Client: The target is glutathione S-transferase: MIDIWGRPTSICTQRVLWACTELDLEYNLTLASATMGDQGHISRGHAPYGIVDTAAYQVMNPNSTVPMIKDGSYTLWESNAIVAYLAMEYGAKTLYQNDSRVFSRSIQWMAWTNEHLEPSLHTLVMELVRLAEELRSLEAVEPARAEIARWLEVLDRHLINQPYVCGDTFTLGDITTGASVYRAHLFDACPPGLSNITKWQGKLSKRNGFLRHVAPREFHLG

The starting binder is a nanobody: QVQLQESGGGLVQAGGSLRLSCAASERVFRYSEFGWYRQAPGKEREFVATINLRLSTEYADSVKGRFTISRDNAKNTVYLQMNSLKPEDTAVYYCAALNYLPLSKRLYWGQGTQVTVSS

Predicted complex (target, then binder):
């Protein structure tokens, strides 16, 4: 049983939940947020923070962020580190073919996603979802979309002759990258004509973890 | 270093008004929800008012109808307009910001400003 603190609408939490589903891991999700949602602060009413700002939470995660996991006595934060841990502990054969080079290549794409896609995706969630309409800025939206599109062209070329980001098989690299590219599509940041990304996303969209956690039938970005 | 700067506190007669201000940097202001909290001597800090990213406001029952939170995006400033002040409103008032930028610390507090309401 993996204990997870997070929010289902968080892309970082989605990475962890998808990994758990790929590995058939039982988990318990405790709702926690560094952001206010429709339900408000879960533990503090309308205080500026939820359980993530408590001393008890900060002993386990000093950053006051989600997701965080506990696996027995072992605690870990940072969604990509969590996905890597789950792959190594529970899914070497499934998620990186027992091959350290496949593993390191997966980490490369996970880092690439965080460096080049996530900052602009964060801008888009703020400007298109979180902010009231009168506060929003087209000046912030279009450059963020353009930056994502530029990096997606790099990924599209990489996928010319391989079905997945690390080669012929699905790996943990596809979890992080796949979730972020789907989010880019939802924000109209995925330009037309990226046919290799389209094929790749089509393969990912058939996976139960993707359907349950990344693109659920009732999708809410709140 | 991100800092919230309150101002506008002071001494006022019962029934009077004050406007508190909380200034923030543009980077913090844009992606923050704001709140006002207060602490009377010997008491716990208590919620007063909030304004979220969608501009929805909420108030403690004890101040509803008398206090108004607002924000001025041009000045990167949040206000608390306090009308019909009572001696019970005497406290140190703190501005708080819940920031959505990816930082190690998401909650910011001001230093506080004293409000004293004389009878």
């Amino acid at each position: 049983m993996i204990d997870i603190w997070g929010r289902p609408t968080s892309i970082c939490t989605q990475r962890v939940l998808w990994a758990c589903t790929e590995l058939d891991l039982e988990y318990n999700l405790t709702l926690a947020s560094a952001t206010m949602g429709d339900q408000g602060h879960i533990s503090r009413g309308h205080a500026p923070y939820g359980i993530v700002d408590t001393a008890a939470y900060q002993v386990m995660n000093p950053n006051s962020t989600v997701p965080m996991i506990k696996d027995g006595s072992y605690t870990l934060w940072e969604s990509n580190a969590i996905v890597a841990y789950l792959a190594m502990e529970y899914g070497a054969k499934t998620l990186y073919q027992n091959d350290s080079r496949v593993f390191s290549r997966s980490i490369q794409w996970m880092a690439w996603t965080n460096e080049h896609l996530e900052p602009s995706l964060h801008t888009l969630v703020m400007e298109l979802v979180r902010l009231a309409e009168e506060l929003r800025s087209l000046e912030a939206v279009e450059p963020a979309r353009a930056e994502i599109a530029r990096w997606l062209e790099v990924l599209d070329r990489h996928l010319i002759n391989q079905p997945y980001v690390c080669g012929d098989t699905f790996t943990l690299g596809d979890i992080t990258t796949g979730a972020s590219v789907y989010r880019a599509h939802l924000f109209d940041a995925c330009p037309p004509g990226l046919s290799n990304i389209t094929k790749w996303q089509g393969k990912l969209s058939k996976r139960n973890g993707f359907l349950r956690h990344v693109a659920p039938r009732e999708f809410h970005l709140g | 270093q991100v800092q919230l700067q309150e101002s506008g506190g002071g001494l006022v007669q019962a029934g009077g008004s004050l406007r508190l201000s909380c200034a923030a940097s543009e980077r913090v202001f844009r992606y923050s929800e704001f709140g006002w909290y207060r602490q009377a001597p010997g008491k716990e800090r208590e919620f007063v008012a909030t304004i979220n990213l969608r501009l929805s406001t909420e108030y403690a029952d004890s101040v509803k109808g008398r206090f108004t939170i607002s924000r001025d995006n041009a000045k990167n400033t949040v206000y608390l307009q306090m009308n019909s002040l009572k001696p019970e409103d005497t406290a140190v008032y703190y501005c708080a910001a819940l920031n959505y930028l990816p930082l190690s610390k998401r909650l910011y507090w001001g230093q506080g400003t004293q409000v004293t309401v004389s009878s």

Consultant: Every structure and outcome here is computed rather than measured, with each effect judged by comparing predicted interfaces.

Client: Numbering sequentially along each chain, the binder's R54 sits in CDR2, where it hydrogen-bonds to the backbone of target V129 and lies near the like charge of target R136. Which direction does predicted affinity move with R54Y?

Consultant: Sharply downward. The variant has no reliable placement on the target, so its contacts are unknown. Tyrosine removes the charge, but its rigid ring probably cannot present a hydrogen-bond donor where the flexible arginine does.

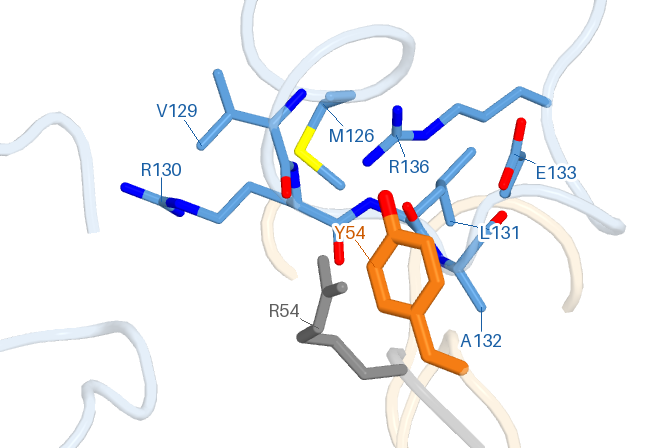
R54Y is laid onto the parent's pose, with the old side chain gray, the new one orange and target residues, including V129, R130 and R136, blue. Throughout, dashed lines are the polar contacts of just the one model drawn; the text follows the consensus of the predictions, so the two can differ.

Client: Is R54Q, at that same contact with target V129, a neutral change as far as predicted binding goes?

Consultant: Yes, roughly neutral. Glutamine hydrogen-bonds to the backbones of target V129 and R130, and puts no charge beside R136. This suggests that a flexible donor can stand in for arginine in this sequence. With no clear gain, the parent sequence keeps R54.

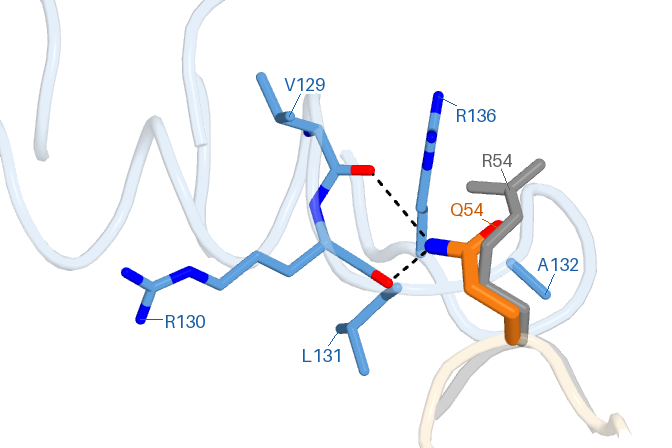
R54Q is shown with target V129, R130 and R136.

Client: In CDR1, the binder's Y31 rests against target M126, E127 and L131 and hydrogen-bonds to E127. Does Y31H leave binding unchanged?

Consultant: No, predicted binding goes down. Histidine keeps the hydrogen bond and the contacts with M126 and L131, but loses the packing against E127. Elsewhere, binder R71 meets target L135, and binder K105 comes near target R130, another positive charge. The altered ring fit or that repulsion may account for the loss.

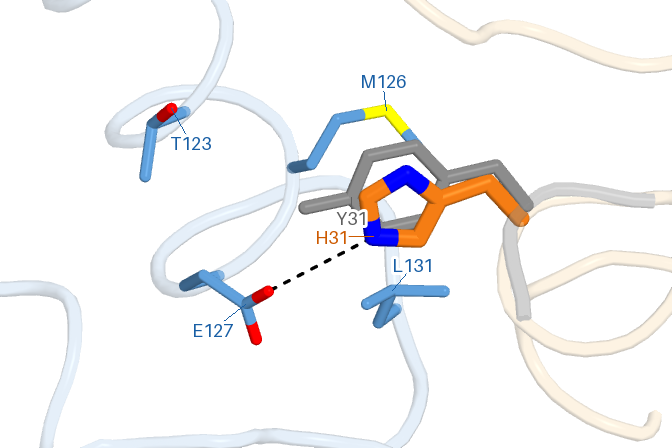
Y31H is shown with target M126, E127 and L131.

Client: The binder's L55, in CDR2, lies against target A132, E134 and L135. What would you expect L55N to do to the strength of binding, if anything?

Consultant: Probably weaken it a great deal. No dependable binding arrangement emerges. Asparagine is close to leucine in size but polar, so it is likely a poor partner for the nonpolar side chains of A132 and L135.

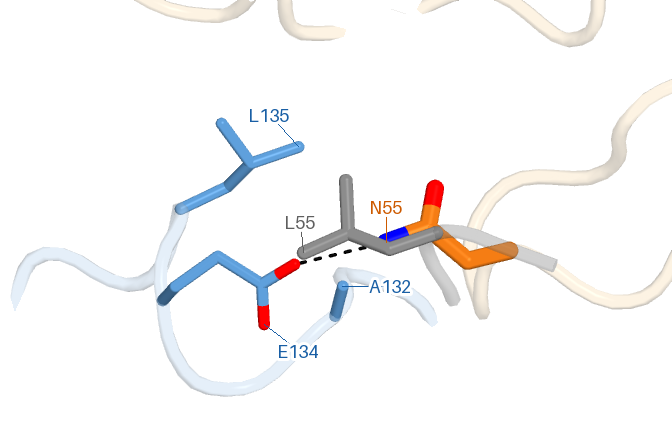
L55N is shown with target A132, E134 and L135.

Client: The binder's R30, in CDR1, forms a salt bridge with target E127 and a hydrogen bond to the backbone of target L135. Does R30V strengthen binding?

Consultant: No, modelled binding gets much weaker, and the nanobody's position becomes uncertain. Valine is short and uncharged, with no side-chain donor. It can supply neither interaction, which suggests that the arginine serves as an anchor.

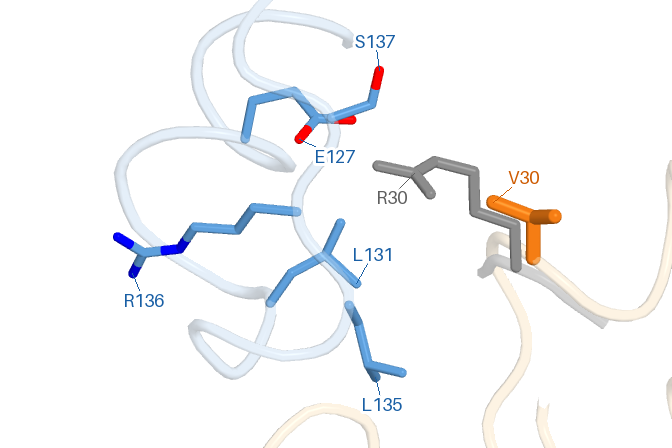
R30V is shown with target E127, L131 and L135.

Client: Back at the binder's L55 and its patch of target A132, E134 and L135, does the L55Y variant show enhanced affinity over the parent sequence?

Consultant: No, predicted affinity is greatly diminished. There is no trustworthy complex to read contacts from. Tyrosine offers plenty of nonpolar surface, but its long, flat ring may not fit where leucine does.

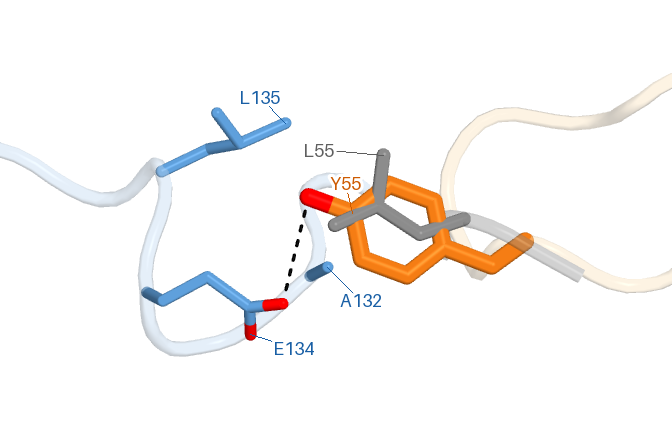
L55Y appears beside target A132, E134 and L135.

Client: R54M replaces the binder arginine that bonds to the backbone of target V129. Which direction does affinity move?

Consultant: Far downward in the prediction, with no settled docking position. Methionine is long and flexible like arginine, but its side chain cannot donate a hydrogen bond. Since glutamine is tolerated in this parent sequence, the polar tip seems to matter as well as the reach.

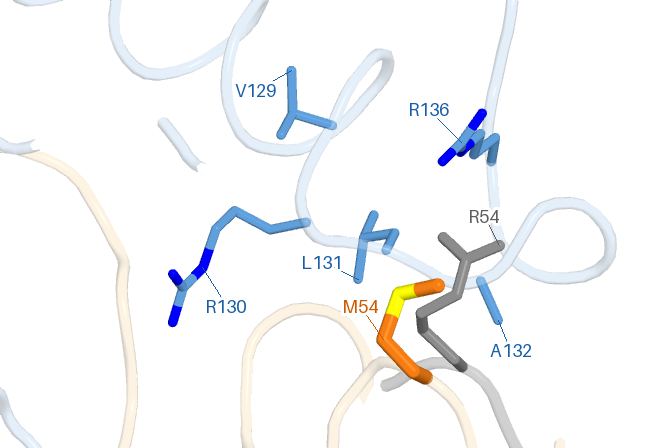
R54M appears beside target V129, R130 and R136.

Client: L55G removes the binder side chain that covers target A132, E134 and L135. Is that swap neutral for binding?

Consultant: No, it is predicted to be highly detrimental, and the binder cannot be placed with confidence. Glycine leaves nothing to cover that patch and may also loosen CDR2.

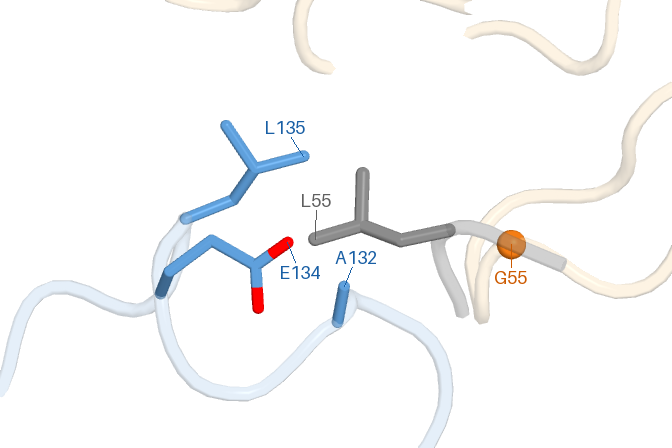
L55G appears beside target A132, E134 and L135.

Client: L55I puts an isomer of the binder's leucine at that same patch. Does it leave binding unchanged?

Consultant: No, computed binding goes down, though less steeply than with asparagine, tyrosine or glycine. The bound arrangement is again uncertain. Keeping a nonpolar side chain of the same size probably limits the damage, but isoleucine branches closer to the backbone, and the site appears sensitive to that shape.

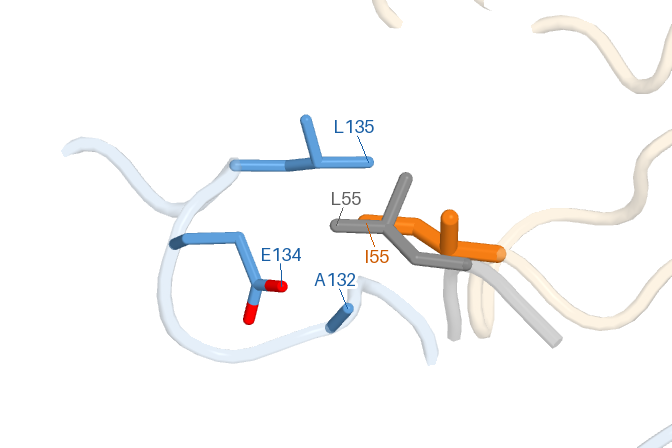
L55I is drawn with target A132, E134 and L135.

Client: The binder's E33, in CDR1, leans against target M36. What would you expect E33W to do to binding?

Consultant: Probably weaken it. Aromatic rings often pair well with methionine, yet the modelled tryptophan makes no consistent contact with the target. It may be too bulky to take glutamate's place beside the M36 loop.

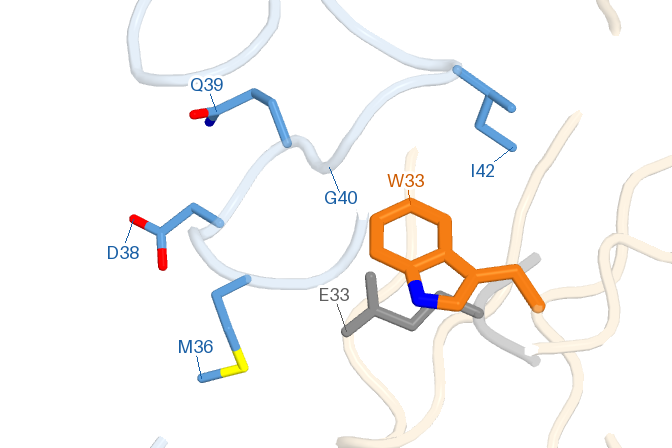
E33W is drawn with target M36, D38 and Q39.

Client: Returning to the binder's R54 and its bond to the backbone of target V129, does R54W strengthen binding?

Consultant: No, predicted binding gets far weaker, and no convincing complex forms. Tryptophan has a donor, but as in tyrosine it belongs to a bulky, rigid ring system. Reaching this stretch of target backbone seems to take a side chain that is both slender and polar.

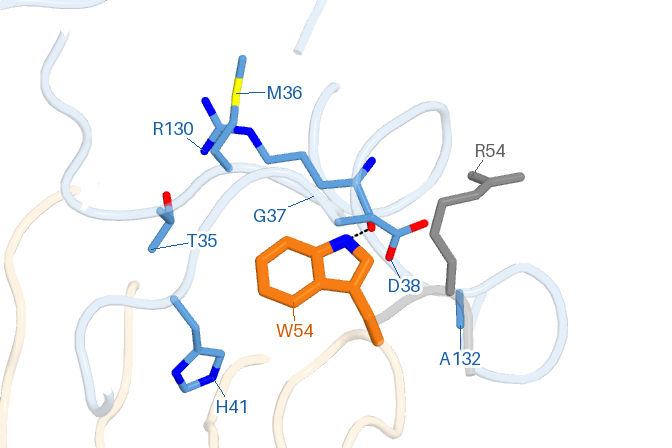
R54W is drawn with target residues including M36, R130 and A132.

Client: Y31G removes the binder ring that touches target M126, E127 and L131, along with its hydrogen bond to E127. Does this variant show enhanced affinity over the parent sequence?

Consultant: Yes, predicted affinity is enhanced, and Y31G joins the parent sequence. Glycine only grazes M126 and L131. However, binder L101 now packs against target M126 and makes a hydrogen bond from its backbone to target H122, while binder R71 reaches target L135. Removing the ring may let CDR3 settle against the target helix, which histidine, still a ring, would not allow. The R71 contact also appears with Y31H, so it is unlikely to explain the gain alone.

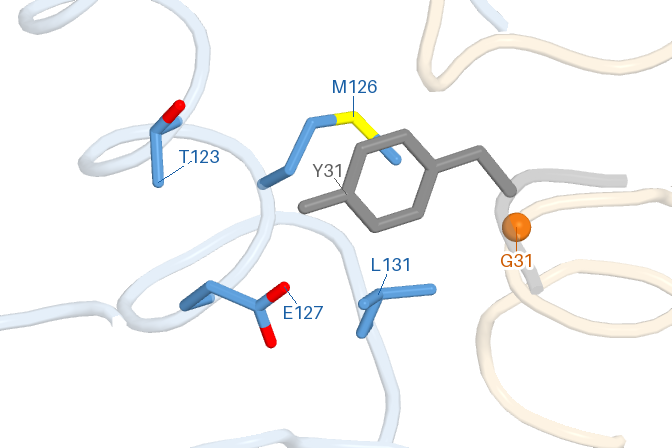
Y31G is drawn with target M126, E127 and L131.

Client: The binder's S56, in CDR2, has no lasting contact with the target. With G31 in place, which direction does affinity move with S56L?

Consultant: Upward, by prediction, so the parent sequence now carries Y31G/S56L. Leucine makes no lasting contact either, and the changes lie elsewhere. Binder Y37, F47 and L98 gain packing against target M36, G37 and T35, respectively. Meanwhile, binder T50 leaves target H41, and binder E58 loses a salt bridge with target R44. The swap may adjust how the nanobody sits against that loop, but contacts at position 56 do not explain the gain.

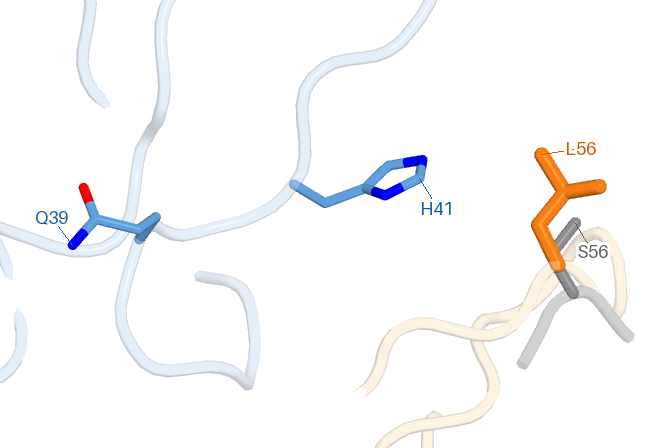
S56L is shown with target Q39 and H41.

Client: The binder's G31 now just brushes target L131. Is G31Y, which restores tyrosine while keeping L56, neutral for binding?

Consultant: No, it is computed to be strongly detrimental. Tyrosine regains its packing against target M126, E127 and L131 and its hydrogen bond to E127. But binder F47 loses touch with target G37, and binder Y100 loses its hydrogen bond to the backbone of target A34. The ring's own contacts apparently come at the expense of the wider fit, so G31 stays.

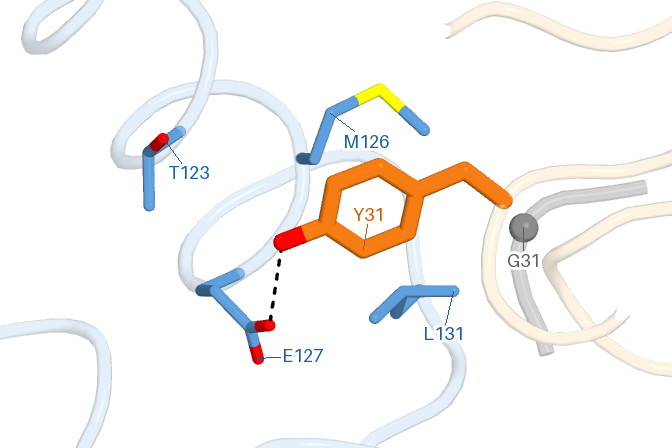
G31Y is shown with target M126, E127 and L131.

Client: In the Y31G/S56L parent sequence, binder R54 still bonds to the backbone of target V129. Does R54Q leave binding unchanged here?

Consultant: No, predicted binding drops steeply. Glutamine again bonds to the backbones of target V129 and R130, but this time the nanobody shifts, and binder F47 comes away from target G37. Perhaps the shorter side chain can reach its partners only by moving the binder out of its new seating. A swap that is neutral in one sequence can be costly in a close relative.

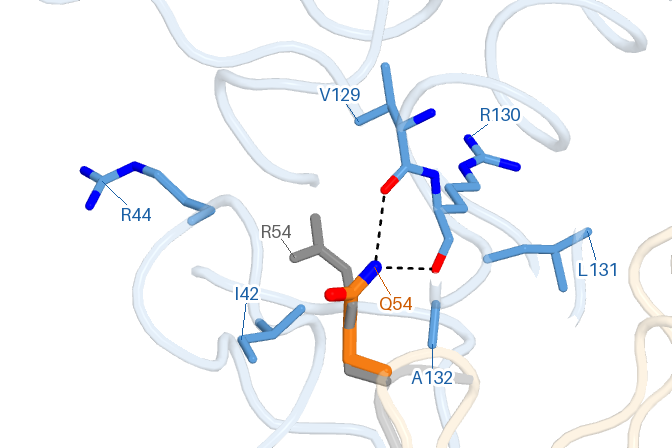
R54Q appears with target R44, V129 and R130.

Client: The binder's E33 now both packs against target M36 and hydrogen-bonds to its backbone. What would you expect E33D to do to binding?

Consultant: Probably weaken it greatly. Aspartate still touches M36, but the hydrogen bond is gone. It has the same charge and is one methylene shorter, so glutamate's reach is the likely requirement. Together with E33W, this points to a position that needs a particular length and shape.

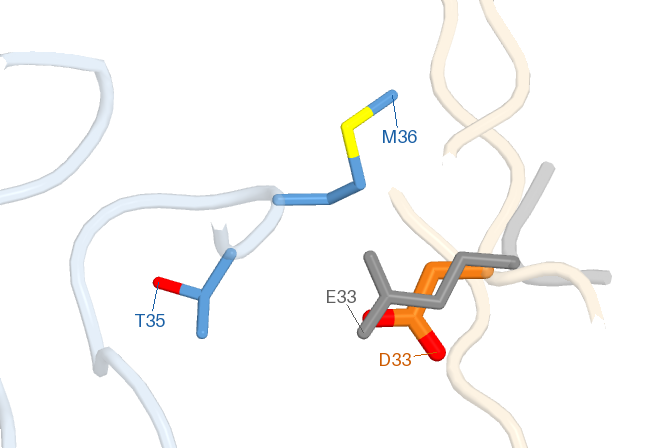
E33D appears with target T35 and M36.

Client: The binder's A97, in CDR3, makes only glancing contact with target M36. Does A97L strengthen binding?

Consultant: No, modelled binding gets much weaker, leaving no credible placement to inspect. Leucine may crowd M36 or disturb the base of CDR3, since a light contact does not necessarily mean there is room to fill.

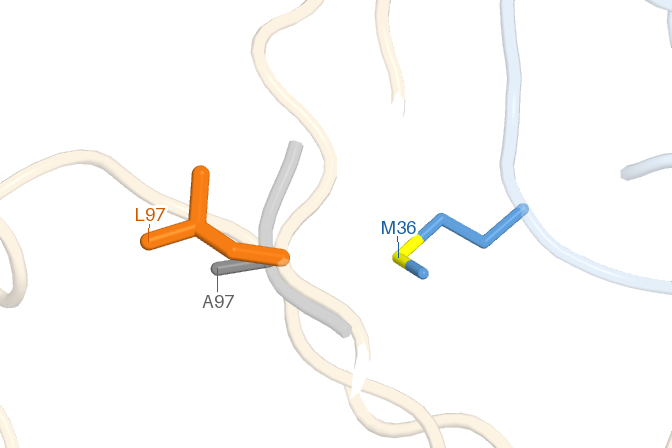
A97L is laid onto the parent's pose beside target M36.

Client: Which design comes out best overall?

Consultant: The Y31G/S56L variant. Its predicted binding is far better than that of the starting nanobody, although confidence in the modelled interface is only moderate.

Its sequence is: QVQLQESGGGLVQAGGSLRLSCAASERVFRGSEFGWYRQAPGKEREFVATINLRLLTEYADSVKGRFTISRDNAKNTVYLQMNSLKPEDTAVYYCAALNYLPLSKRLYWGQGTQVTVSS

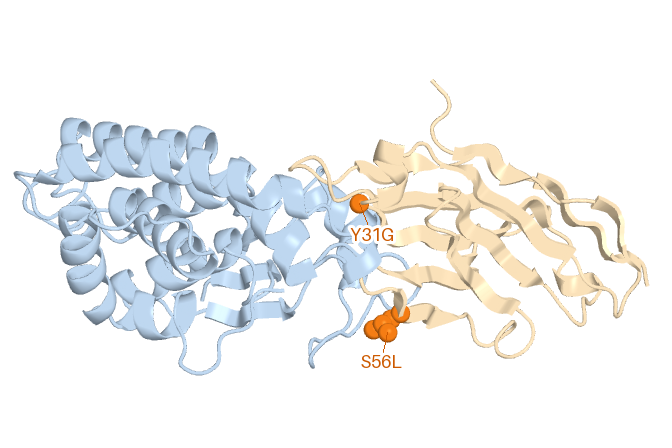
The whole final complex shows the target in pale blue and the binder in pale orange, with orange spheres marking Y31G/S56L.

Client: What does this target want from a binder?

Consultant: The predictions favor a binder that holds two regions at once. Along the target stretch from H122 to L135, they favor arginine at binder position 30, pairing with E127 and bonding to the L135 backbone. They also favor arginine at 54, reaching the backbone of target V129, and leucine at 55, against target A132 and E134. Binder L53, R71, Y100, L101 and L103 add contacts along this stretch, though no swap tests them.

At the target loop from A34 to D38, the predictions favor glutamate at binder position 33, long enough to bond to the M36 backbone. Binder Y37, T50 and L98 also gather around that methionine, with binder F47 against target G37 and D38. Small residues are preferred at two binder positions, glycine at 31 and alanine at 97, while leucine at 56 seems to help indirectly.

The predictions argue against a ring at 31, valine at 30, aspartate or tryptophan at 33, and leucine at 97. At 54 they disfavor aromatic or nonpolar side chains, and even glutamine once Y31G/S56L is present. At 55 they disfavor every replacement tried, including one as close to leucine as isoleucine.